User: The target is an endonuclease from Pseudomonadota.
Target sequence: MNKTTQNHARENRLNPTVPEKLIWQKILSRKQTGYKFLRQHPIGHYIPDFYCRELKLIIEIDGDSHCLQEDYDITRTTYFQSRSLRVLRFTNRDVLYNIEGVEQLLLQEIANIKNRF
Starting antibody Fv, heavy (HC) and light (LC) chains, each numbered sequentially: VH: QVQLVQSGAEVKKPGASVKVSCRASGYTPRVYVVSWVRQAPGQGLEWMGWIIPKHDLIDYSQKLQGRVTMTTDTSTNTVYMELRTLQSDDTAVYYCARGEVDDDLGDLGNGFAVWGQGTTVTVSS VL: DVVMTQSPLSLPVTLGQPASISCRSSQSLLDSSGYNYLNWFQQGPGQSPRRLIYKASNRSSGVPDRFSGSGSGTDFTLKISRVEAEDVGVYYCMQSIQTPYTFGGGTKVEIK

A model of the two together, with the target as the first chain:
């Protein structure tokens, strides 16, 4: 993986995308789910979009055009899963056009996590 | 063809407020962004903030935080910008600009595709 | 804040000749997907700004092909291959990689 590409991705994380800002504001911030989600919390060499330590759950928001980043996304998901972290992915389109559906799927995933214990 | 029509010129005294409207005619995308930009006489352009009406998601310039409010009326395809506690250095032409949010990258790169005609706001004692 | 620096400040041109405007940012405008979030606008005398170029090199609808944008990272250029009378006005670059979005100081293009 190109170090320049990693550096640009890390630098640009200080300015969240519109979908990331939306899901944070409407669903994740201030424990709206009942759980604390973190932004900009490194795990290994990666910084997930959102992370809940208690649920061992990562949320990733992806654009539909990933040509330059596809191998990087696969590698980062594999890394997170190797650390027993669950990865839930939404597209930018899911968040922008169907935020209510995103919330429903997230709450179902949280319930599934809790029911396994 | 899309046009943005803004409300007319305003003359205000220091300490007053102004509310500028920006109404779109023509096609309106499902998700779009409206930005506000101002230009003082003989000066360059200054970004004030944006709103995504579908989500009531707003980002204000930190310089103006606390003095600016952006709202929408989706029934008339109108966005409003209100600037409070006006001072003489708020004298400017105020522009609205619209675009779609870029689905691929989730950013506002297309948010300045169409501009309104501008609204002159003069703040004088 | 990202500082945008344009040069020249004033650009007298001859009709039919090429013109070139430079814009430099204080930090990279290239994001992880390989796009540069740099925009070019033209503001004619007494007119609203008009977007010419977005994402560094994409021409907006209705913009003549004599306008082209290039560059990456921190250094960007707007070129007019053959200047026409309607091209007079002030040209601005603007970064849209992070808020607050910031404009260059402008380049005034005038016909000699």
């Amino acid at each position: 993986m190109n170090k320049t590409t990693q550096n640009h991705a890390r630098e640009n994380r200080l300015n969240p995308t519109v979908p990331e800002k939306l899901i944070w504001q409407k669903i994740l911030s201030r424990k709206q789910t009942g759980y604390k989600f973190l932004r900009q919390h490194p795990i290994g060499h990666y910084i997930p979009d959102f992370y809940c330590r208690e649920l061992k759950l990562i949320i990733e928001i992806d654009g539909d055009s990933h040509c330059l980043q596809e191998d990087y996304d696969i590698t980062r998901t594999t890394y997170f899963q190797s650390r027993s972290l669950r990865v839930l992915r939404f597209t930018n389109r899911d968040v922008l056009y169907n935020i209510e559906g995103v919330e429903q799927l997230l709450l179902q995933e949280i319930a599934n996590i809790k029911n396994r214990f | 063809q899309v046009q943005l029509v803004q409300s007319g010129a305003e003359v205000k005294k220091p300490g007053a407020s102004v509310k500028v409207s920006c109404r779109a005619s023509g096609y309106t995308p499902r998700v779009y962004v409206v930005s506000w930009v101002r230009q003082a006489p003989g000066q360059g352009l200054e970004w004030m903030g944006w709103i995504i009406p579908k989500h009531d998601l707003i980002d204000y310039s930190q310089k103006l935080q606390g003095r600016v409010t952006m709202t929408t009326d989706t029934s008339t395809n109108t966005v409003y910008m209100e600037l409070r506690t006006l001072q003489s250095d708020d004298t400017a032409v105020y522009y609205c600009a619209r675009g779609e949010v870029d689905d691929d990258l989730g950013d506002l790169g297309n948010g300045f595709a169409v501009w309104g005609q501008g609204t002159t706001v003069t703040v004088s004692s | 804040d990202v500082v945008m620096t344009q040069s020249p400040l004033s650009l007298p041109v001859t009709l039919g000749q090429p013109a070139s405007i430079s814009c430099r940012s204080s930090q990279s405008l290239l994001d992880s997907s390989g796009y540069n979030y740099l925009n070019w606008f033209q503001q004619g005398p007494g007119q609203s700004p008009r977007r010419l170029i977005y994402k560094a090199s994409n021409r907006s609808s209705g913009v003549p092909d004599r306008f082209s944008g290039s560059g990456s990272g921190t250094d960007f250029t707007l070129k007019i291959s053959r200047v026409e009378a309607e091209d007079v006005g002030v040209y601005y670059c603007m970064q849209s990689i992070q808020t607050p979005y910031t404009f260059g100081g402008g380049t005034k293009v005038e016909i000699k």

Model: All structures and binding effects here are computed predictions, not laboratory measurements.

User: HC Leu108 rests against target Val18. Does HC Leu108Asp improve complementarity at the interface?

Model: No, predicted binding worsens greatly. No reliable pose emerges, probably because a charged carboxylate suits valine's hydrophobic surface poorly.

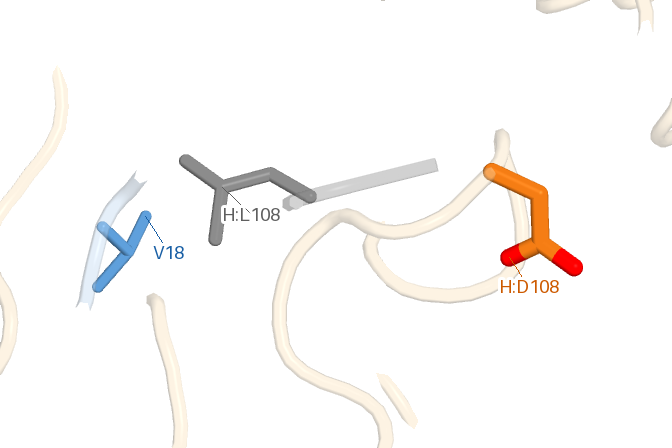
HC Leu108Asp overlaid on the earlier pose, with the old side chain gray, the new orange and target Val18 blue. These views use one predicted model apiece and draw its polar contacts as dashes; the text goes by what most predictions agree on, which may be fewer bonds.

User: HC Asp104 lies near target Asp64, HC Gly106 shares a backbone hydrogen bond with target Val18, and LC Asp31 grazes target Asn12. If we introduce HC Asp104Glu, HC Gly106Glu and LC Asp31Glu, should we expect improvement?

Model: No, expect a decline. The binder's placement becomes uncertain. Replacing glycine may disturb its backbone bond, but the three changes cannot be separated.

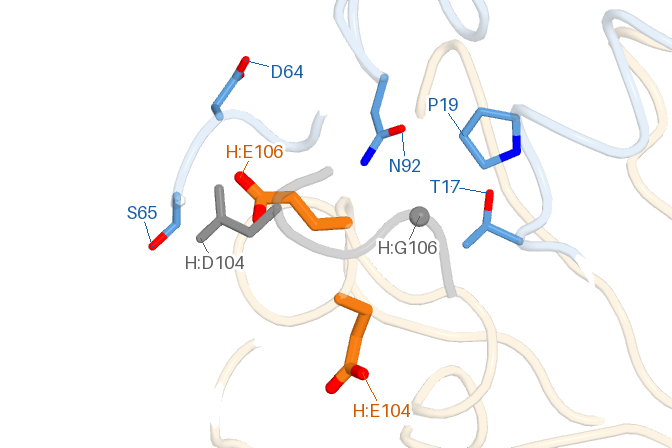
HC Gly106Glu and Asp104Glu overlaid on the earlier pose, near target Thr17, Pro19 and Asp64.

User: LC Tyr35 brushes target Ser65. With LC Tyr35Asn, is binding tightened or loosened?

Model: Loosened, by the look of the prediction. The asparagine makes no lasting contact. LC Thr99 gains a backbone hydrogen bond to target Asn15, but HC Val101 loses target Leu96, and HC Asp103 loses its bond to target Asn92 and packing against Arg93. The tyrosine may support the HC CDR3 loop indirectly.

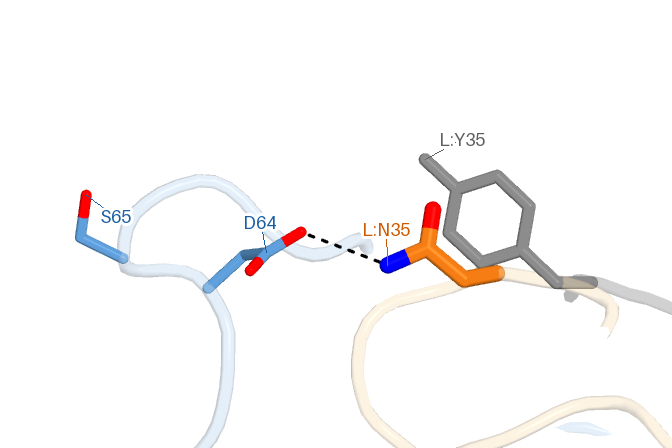
LC Tyr35Asn near target Asp64 and Ser65.

User: HC Leu57 sits against target Leu22. Does HC Leu57Glu improve the fit?

Model: No, modelled binding is far worse, with no dependable pose. Placing a charge against leucine likely spoils a hydrophobic contact.

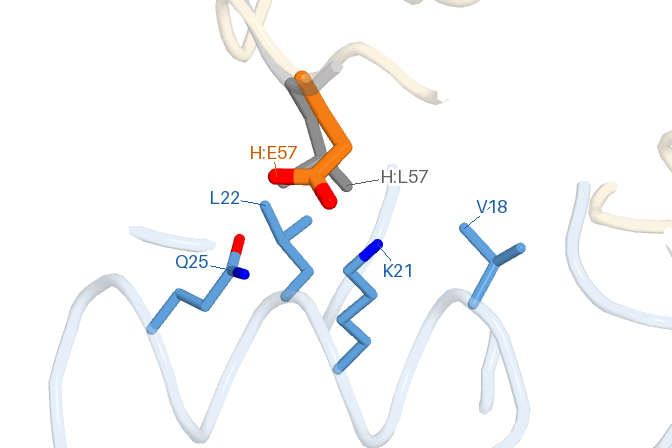
HC Leu57Glu with target Val18, Lys21, Leu22 and Gln25.

User: HC Val101, in CDR3, touches target Leu96. Should we expect HC Val101Ile to improve the binder?

Model: Yes, a large improvement is expected, and this becomes the current lead. Isoleucine reaches both target Leu96 and Val18, so its extra carbon plausibly fills a hydrophobic gap. HC Asp104 also gains a hydrogen bond to target Ser65 and escapes Asp64's like charge, while LC Ser32 adds contacts with target Ala9 and Asn12.

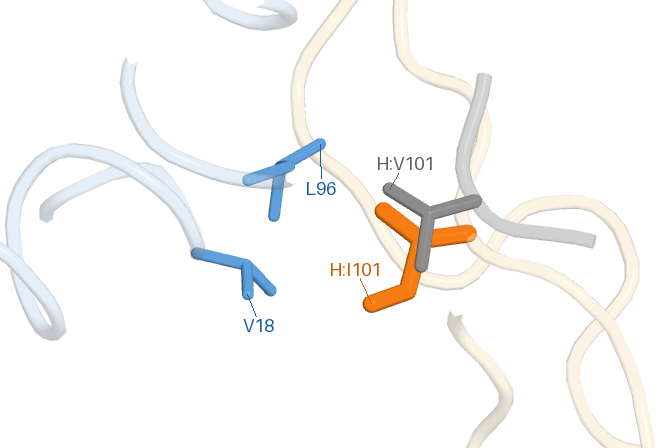
HC Val101Ile with target Val18 and Leu96.

User: In the current lead, HC Trp50 only skims target Lys21. Does HC Trp50Lys tighten or loosen binding?

Model: It loosens predicted binding sharply, leaving no clear pose. That faint contact explains little, though the new lysine may repel target Lys21, or the lost ring may have braced neighbouring loops.

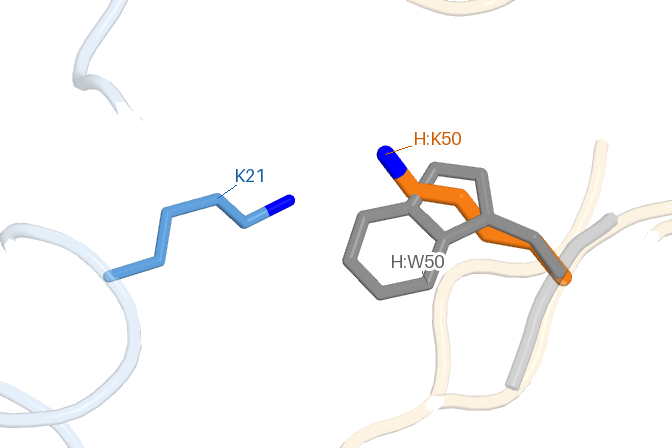
HC Trp50Lys overlaid on the earlier pose, beside target Lys21.

User: HC Asp104 hydrogen-bonds to target Asp64 and Ser65 and, through its backbone, Asn92. Does HC Asp104Leu improve complementarity?

Model: No, computed binding worsens greatly. The pose shifts, leucine merely grazes target Asp64 and Arg93, and HC Ile101 and Gly106 lose their hold on target Val18. Aspartate's polar bonds probably anchor the loop.

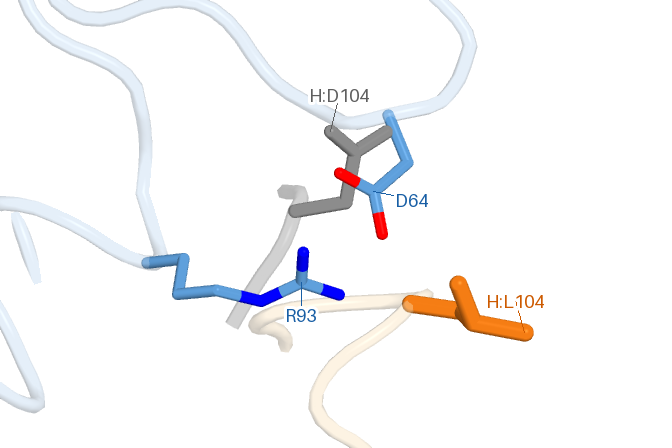
HC Asp104Leu near target Asp64 and Arg93, with the old binder overlaid on the new pose.

User: HC Arg30 contacts target Tyr97, HC Leu57 lies against target Lys21, Leu22 and Gln25, and HC Asp59 forms a salt bridge with that lysine. Should we expect improvement from HC Arg30Gln, Leu57Val and Asp59Asn?

Model: No, expect a steep decline. The binder repositions. Glutamine keeps target Tyr97, but valine loses Lys21 and neutral asparagine cannot form the salt bridge. A weaker grip on that lysine is a plausible cause, though no change is isolated.

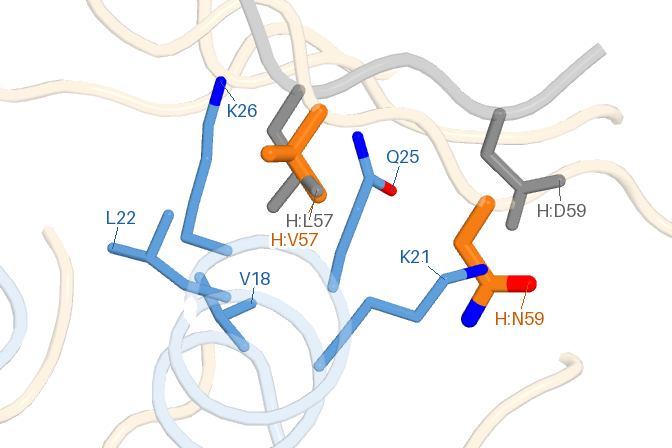
HC Leu57Val and Asp59Asn with target Lys21, Leu22 and Gln25.

User: HC Arg30 meets target Tyr97, HC Lys54 brushes target Leu96, and HC Asp104 bonds to target Asp64, Ser65 and Asn92. With HC Arg30Thr, Lys54Gly and Asp104Pro, is binding tightened or loosened?

Model: Greatly loosened in the prediction, with no trustworthy pose. Proline lacks both the carboxylate and a backbone NH, which could undo those bonds, although the other changes may contribute.

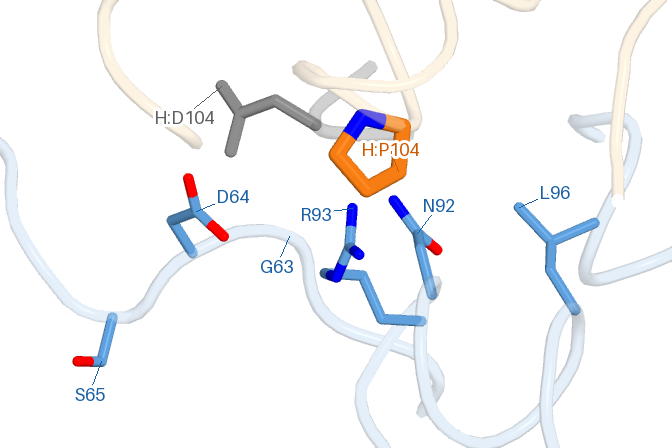
HC Asp104Pro with target Asp64, Ser65 and Asn92.

User: HC Asp103 forms a salt bridge with target Arg93 and hydrogen bonds with Asn92 and Tyr97, while HC Pro29 and Gly111 make no consistent contact. Do HC Pro29Asp, Asp103Glu and Gly111Ala improve complementarity?

Model: Yes, predicted binding improves, and all three join HC Val101Ile in the current lead. Glutamate preserves those interactions, the new aspartate grazes target Tyr97, and alanine stays off the target. HC Val31 gains a backbone bond to target Tyr97 as HC Arg30 leaves it, and HC Ile52 meets target Val18. The loops may settle more snugly, but no single change can be credited.

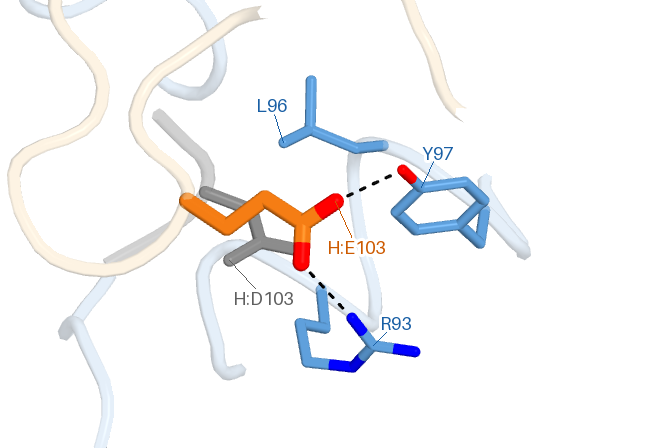
HC Asp103Glu with target Arg93, Leu96 and Tyr97.

User: HC His55 touches target Leu22 and bonds to Lys26 and Leu96, HC Glu103 holds target Asn92, Arg93 and Tyr97, and HC Gly106 bonds to target Val18. Should HC His55Tyr, Glu103Asp and Gly106Leu improve the binder?

Model: No, expect a large decline. Tyrosine adds packing against target Leu96 and Ile99 but loses Lys26, and aspartate keeps only Arg93. Leucine trades the Val18 bond for contact with target Thr17, Pro19 and Asn92. Added bulk seemingly cannot replace the hydrogen bonds, though each change's share is unclear.

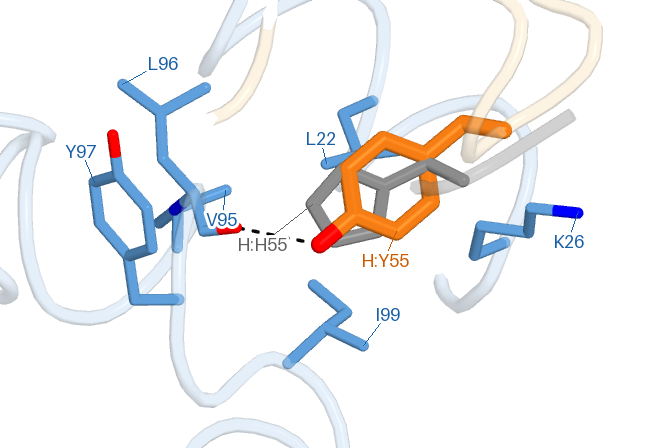
HC His55Tyr with target Leu22, Lys26, Leu96 and Ile99.

User: HC Leu57 now rests on target Leu22 and Gln25. With HC Leu57Gln, is binding tightened or loosened?

Model: Much loosened, by the look of the model, and no convincing pose forms. Since neutral glutamine fares badly as glutamate does, lost hydrophobic packing is a likelier explanation than charge alone.

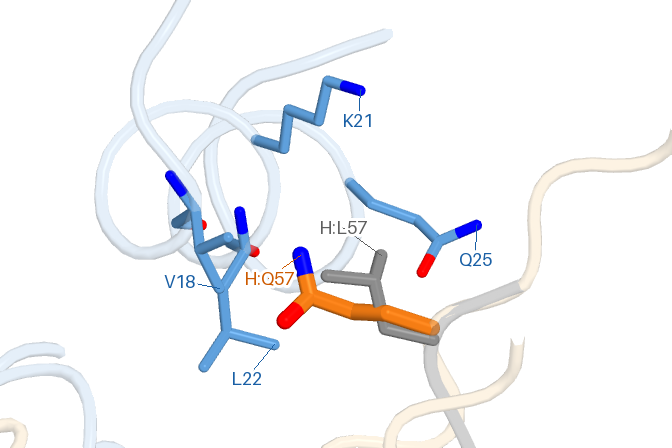
HC Leu57Gln overlaid on the earlier pose, near target Leu22 and Gln25.

User: LC Ser32 touches target Ala9 and hydrogen-bonds to its backbone. Does LC Ser32Ala improve the fit?

Model: No, predicted binding is essentially unchanged, so the current lead keeps serine. Alanine nestles against target Ala9 and Asn12, perhaps offsetting the lost bond.

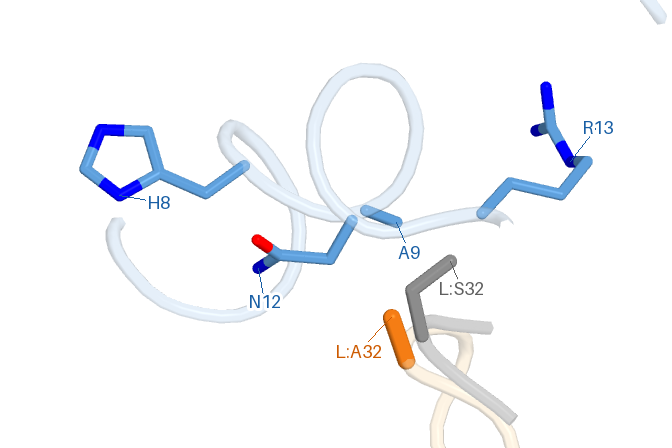
LC Ser32Ala with target Ala9 and Asn12.

User: HC Ile52 and Gly106 both contact target Val18, and HC Glu103 engages target Asn92, Arg93 and Tyr97. If we introduce HC Ile52Val, Glu103Ile and Gly106His, should we expect improvement?

Model: No, expect a severe decline. The pose moves and valine scarcely reaches target Val18. Isoleucine touches target Arg93 without a salt bridge, and histidine loses glycine's backbone bond. Any of these losses could contribute.

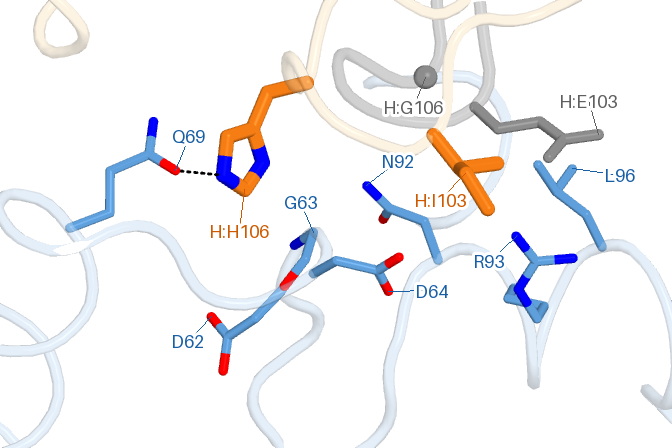
HC Glu103Ile and Gly106His with target Gly63, Asn92 and Arg93.

User: Which design is best overall?

Model: The one carrying HC Pro29Asp, Val101Ile, Asp103Glu and Gly111Ala. It has a confidently modelled interface and is predicted to bind far better than the start.
Its sequence: VH: QVQLVQSGAEVKKPGASVKVSCRASGYTDRVYVVSWVRQAPGQGLEWMGWIIPKHDLIDYSQKLQGRVTMTTDTSTNTVYMELRTLQSDDTAVYYCARGEIDEDLGDLGNAFAVWGQGTTVTVSS VL: DVVMTQSPLSLPVTLGQPASISCRSSQSLLDSSGYNYLNWFQQGPGQSPRRLIYKASNRSSGVPDRFSGSGSGTDFTLKISRVEAEDVGVYYCMQSIQTPYTFGGGTKVEIK

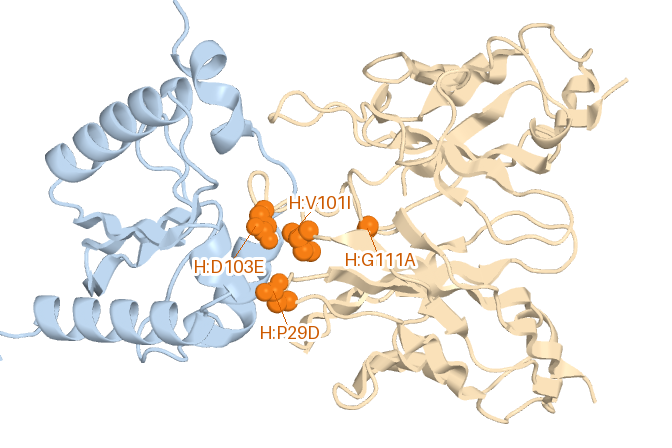
The final complex, target pale blue and binder pale orange, with changed side chains as orange spheres.

User: What does this target want from a binder?

Model: The predictions favor hydrophobic side chains against target Val18 and Leu22, particularly HC Ile101, Leu108 and Leu57. Around these they favor acidic residues: HC Asp104 hydrogen-bonding to the target's Asp64 loop and, judging from combined changes only, HC Glu103 facing target Arg93 and HC Asp59 facing target Lys21. Similarly indirect evidence supports keeping HC Gly106 and His55 for their hydrogen bonds.

They also favor retaining the aromatic HC Trp50 and LC Tyr35 despite little direct contact, whereas LC Ser32 tolerates alanine. They disfavor polar replacements in the hydrophobic patch, removal of those acidic groups and, probably, bulk at HC position 106.